Interviewer: Our target is a bacterial YopX domain-containing protein: MTIRYFRRVEERINESAWLIEQKNTVTEYDEDADVGFIGGRIQFKDGSVFHFKEILIGEKRHYRFHYMDGENNLISRWDTAPHHKELKTFPYHVHLADAVKECESVTLIGILDKIETIVIDRLEDLS

The starting design is a 68-residue minibinder: NILRFEIPQRTRSGRIVIAPVEFDEDDDNADSILDALRRLERVAQKNGVSSEDLRKAQLDVLRGLKAN

How does it sit?

Designer: It has no reliably predicted placement. All structures and outcomes here are computed rather than measured.

Interviewer: What happens to binding with A30F and L37F, in the binder's first helix?

Designer: Predicted binding improves greatly, making this design the reference, which we build on. F30 nestles among target K53, I55, H62, Y63 and R64, while binder F37 meets target F37 and I55. Larger rings probably bury more nonpolar surface, though neither earns separate credit.

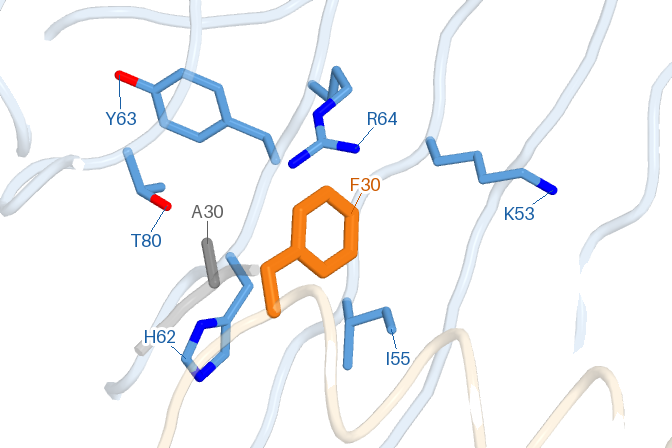
A30F by target K53, I55, H62, Y63 and R64, with the old side chain gray, the new orange and the target blue. Here and below, any dashes link polar atoms that lie close in one sampled model; the text follows the consensus of the predictions, so the two can differ.

Interviewer: Binder L34 grazes target K53, I55 and R64; L59, in the second helix, contacts target E28, Y29, D30, V35 and F37. How do L34Y and L59M affect the bound state?

Designer: It is predicted to be destabilised. Y34 sits closer, M59 adds target G36, and binder E41 pairs with target K53, but binder R55 leaves target F37. These contacts don't clearly explain the decline.

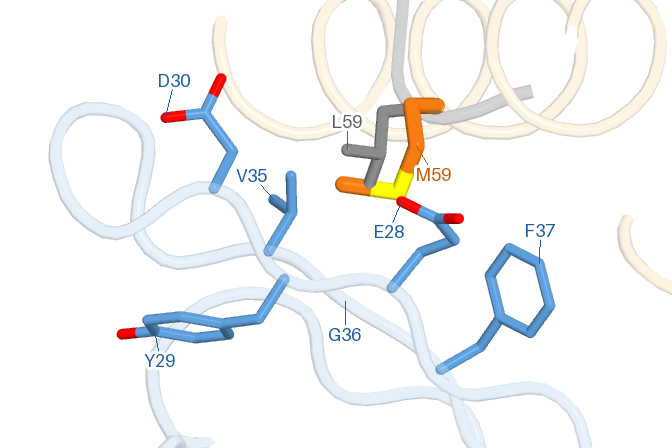
L59M by target E28, Y29, V35 and F37.

Interviewer: Nearby, binder R63 touches target A33 and forms a salt bridge with target D30. Summarise the consequence of L59A with R63Y.

Designer: Sharply reduced predicted binding, with no dependable placement. Lost bulk, lost charge or both could be responsible.

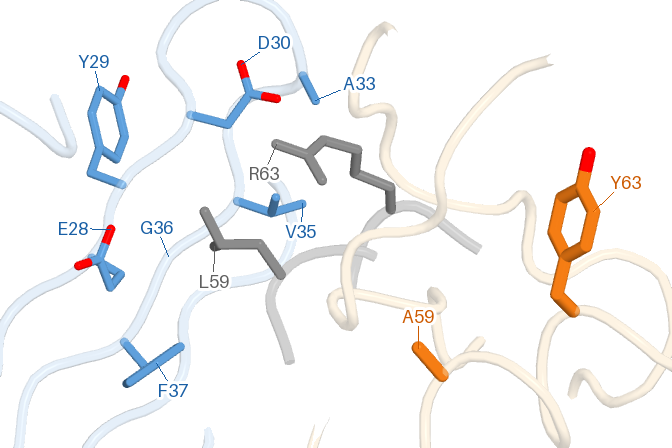
L59A and R63Y overlaid on the reference, by target D30, A33, V35 and F37.

Interviewer: Binder I33, in the first helix, rests against target I55 and H62. Does I33H with R63K weaken the interaction?

Designer: Yes, severely in the prediction, leaving the pose uncertain. Histidine may be too polar there, or lysine may reach target D30 less well.

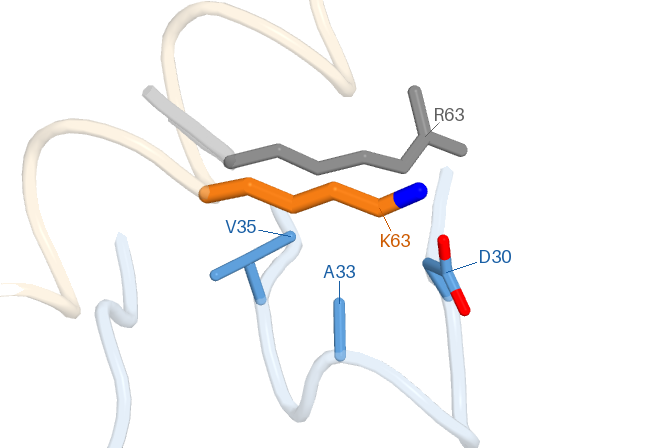
R63K overlaid on the reference, by target D30, A33 and V35.

Interviewer: F30E and L59H alter the binder's contacts around target I55 and V35, respectively. Is this design stronger than the reference?

Designer: No, it is predicted to be far weaker, without a settled pose. Both replacements put polar groups where nonpolar packing probably matters.

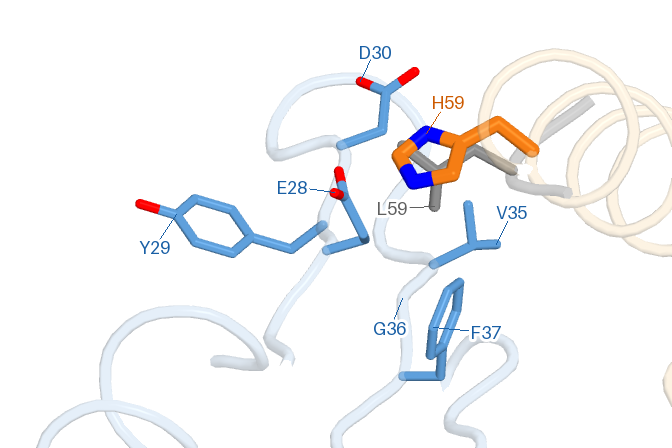
L59H by target E28, Y29, V35 and F37.

Interviewer: Binder R55, in the second helix, touches target V26 and F37 and pairs with target E28. What happens with R55M plus L34M?

Designer: Predicted binding improves, giving a new reference. M55 lies against target E28 and F37, and M34 against target K53. Binder N29 gains target P82, while binder F37 and K66 lose target I55 and G58, respectively. The salt bridge seems dispensable, but either replacement could drive the gain.

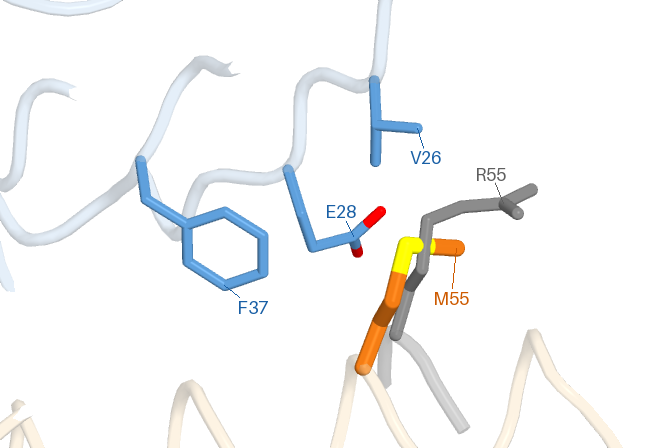
R55M by target V26, E28 and F37.

Interviewer: Binder loop residue D28 has a salt bridge to target K60 and a hydrogen bond to target H62. How would you characterise the impact of D28I?

Designer: The modelled complex is stabilised, and this becomes the reference. I28 loses both bonds and only brushes target H62, so the contacts leave the gain unexplained.

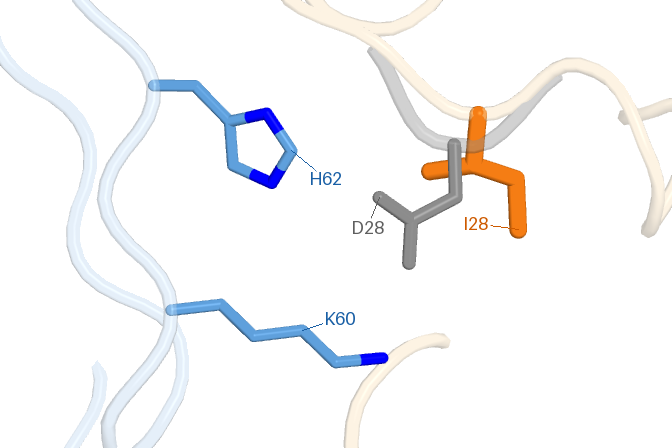
D28I by target K60 and H62.

Interviewer: Binder L65, late in the second helix, leans on target I57. Sum up L65Q.

Designer: Greatly reduced predicted binding, with no clear placement. Glutamine's polar amide probably makes a poor partner for that isoleucine.

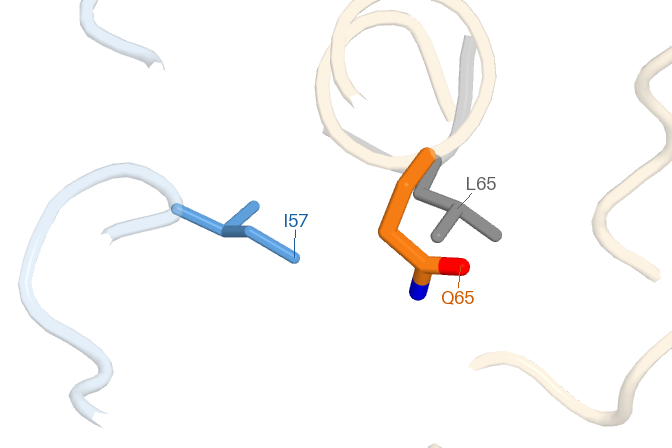
L65Q by target I57.

Interviewer: Binder D31 pairs with target R64. Binder K66 hydrogen-bonds to the target's A33 backbone and touches its V35, I57 and G58. Do D31T and K66E weaken the interaction?

Designer: Yes, markedly in the prediction, and the pose becomes unreliable. Threonine lacks the charge and glutamate cannot donate that hydrogen bond; either loss might matter.

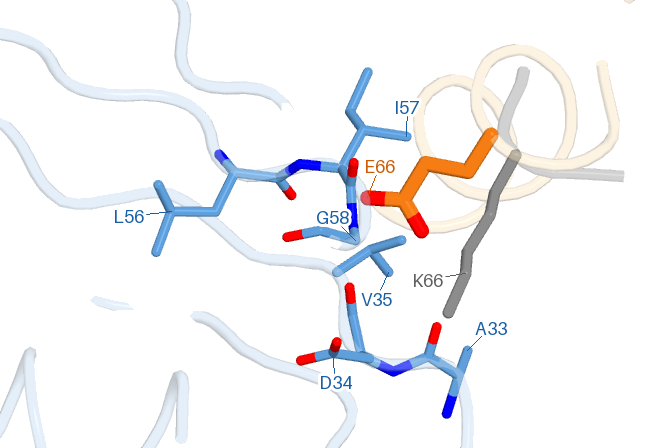
K66E overlaid on the reference, by target A33, V35, I57 and G58.

Interviewer: Binder L62, in the second helix, covers target V35, G36, I55 and I57. Is L62E a stronger binder?

Designer: No, it is expected to be much weaker, with no trustworthy pose. Burying a charge in that hydrophobic patch is probably costly.

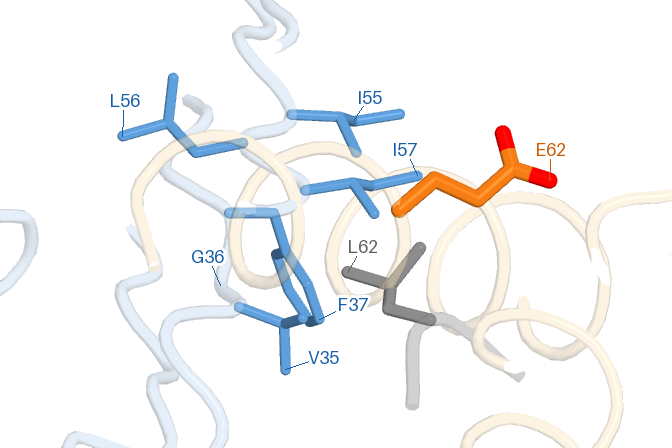
L62E overlaid on the reference, by target V35, G36, I55 and I57.

Interviewer: Binder L59 now touches target E28, Y29, V35 and F37. What happens if we combine L59W with L62S?

Designer: Predicted binding gets far weaker, and the placement is unresolved. Tryptophan may crowd its site, while serine may leave the hydrophobic patch uncovered.

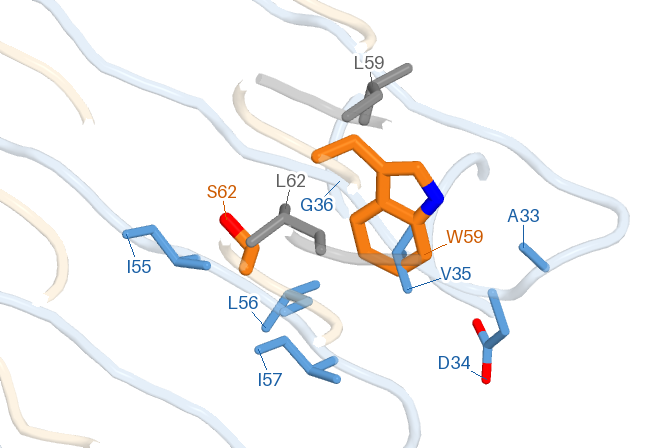
L59W and L62S overlaid on the reference, by target V35, G36, I55 and I57.

Interviewer: Binder F37 currently meets target F37 and K53. What does F37Q do to the bound state?

Designer: It strongly destabilises the modelled complex. Q37 touches target I55 instead, suggesting that the contact between the aromatic rings is valuable.

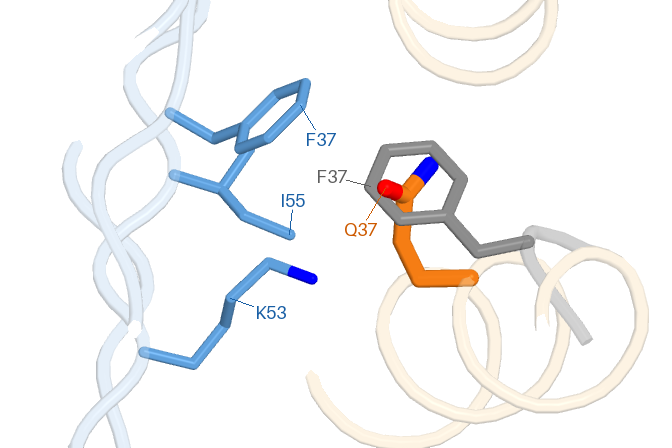
Binder F37Q by target F37, K53 and I55.

Interviewer: Binder F30 and L62 both contact target I55. Summarise F30M with L62W.

Designer: Much lower predicted binding, without a convincing pose. Methionine lacks the flat ring, and tryptophan may be too large for leucine's place.

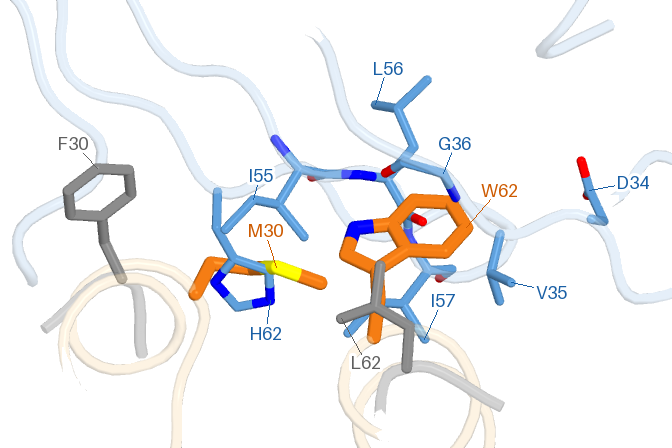
L62W and F30M overlaid on the reference, by target V35, I55, I57 and H62.

Interviewer: Binder M55 sits against target E28 and F37. Does M55F weaken the interaction?

Designer: No, predicted binding is essentially unaffected, and the reference keeps methionine. F55 adds target V26, while binder L59 trades target F37 for target D30. The site seems to accommodate either nonpolar side chain.

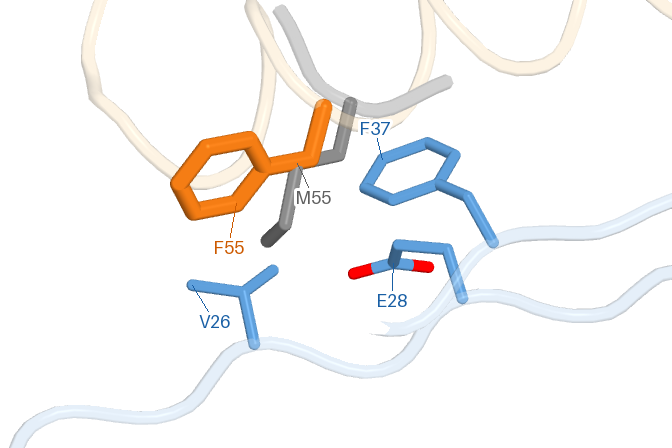
M55F by target V26, E28 and F37.

Interviewer: Binder L59 and K66 share target V35. Does L59W with K66W bind more strongly than the reference?

Designer: No, computed binding is far weaker and the pose doubtful. Both designs containing W59 fare badly, which fits crowding, but neither isolates it.

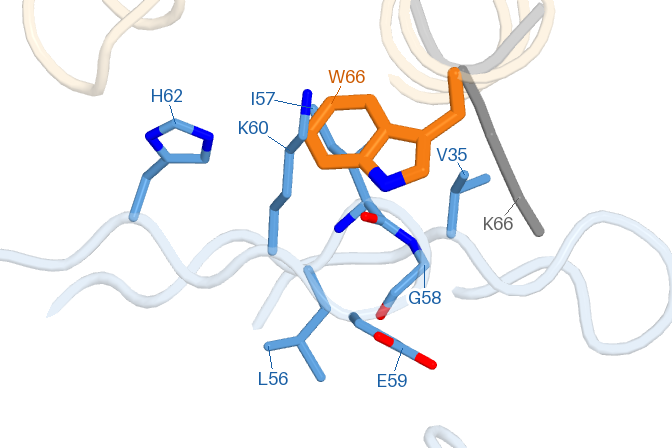
K66W overlaid on the reference, by target V35, I57 and G58.

Interviewer: Binder M34 touches target K53, and binder R63 still pairs with target D30. What happens with M34F and R63V?

Designer: Predicted binding drops steeply. F34 adds target I55 as binder F30 loses it, and V63 retains only target A33. The missing salt bridge or disturbed packing could explain it.

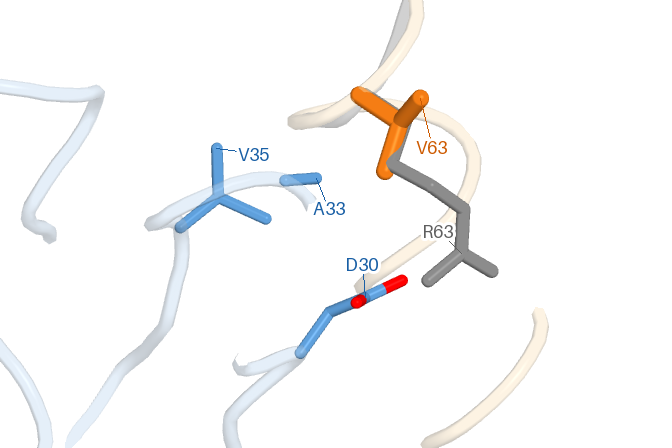
R63V by target D30, A33 and V35.

Interviewer: Which design comes out best?

Designer: The one carrying D28I, A30F, L34M, L37F and R55M, with a confidently modelled interface and far better predicted binding than the start: NILRFEIPQRTRSGRIVIAPVEFDEDDINFDSIMDAFRRLERVAQKNGVSSEDLMKAQLDVLRGLKAN

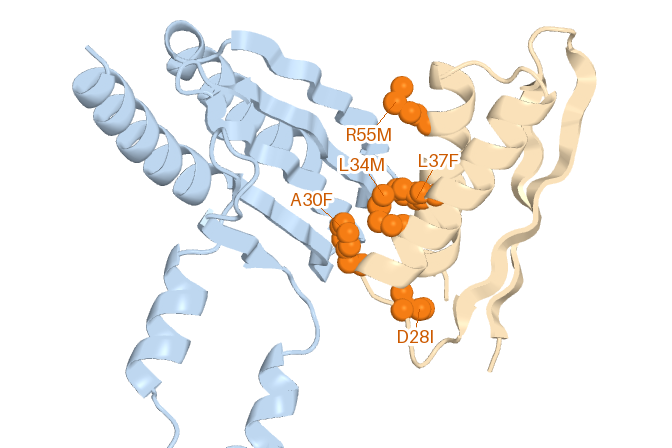
The final complex, with the target pale blue, the binder pale orange and side chains differing from the start as orange spheres.

Interviewer: What does this target want from a binder?

Designer: The predictions favor two helices laying nonpolar side chains across the target's strands, around its V35, F37, I55 and I57. The first helix supplies aromatic F30 and F37, supported by I33 and M34. The second supplies leucines at 59, 62 and 65, with methionine or phenylalanine at 55. At binder loop position 28, isoleucine is favored over aspartate.

Around that core, the best design keeps binder D31 and R63 opposite target R64 and D30, respectively, and binder K66 at the target's A33 backbone, although no replacement tests these alone.

The clearest things to avoid are glutamine at binder positions 37 or 65 and glutamate at 62. Paired replacements also caution against polar residues at 30, 33 or 59, large size changes at 59 or 62, and removing those surrounding charges.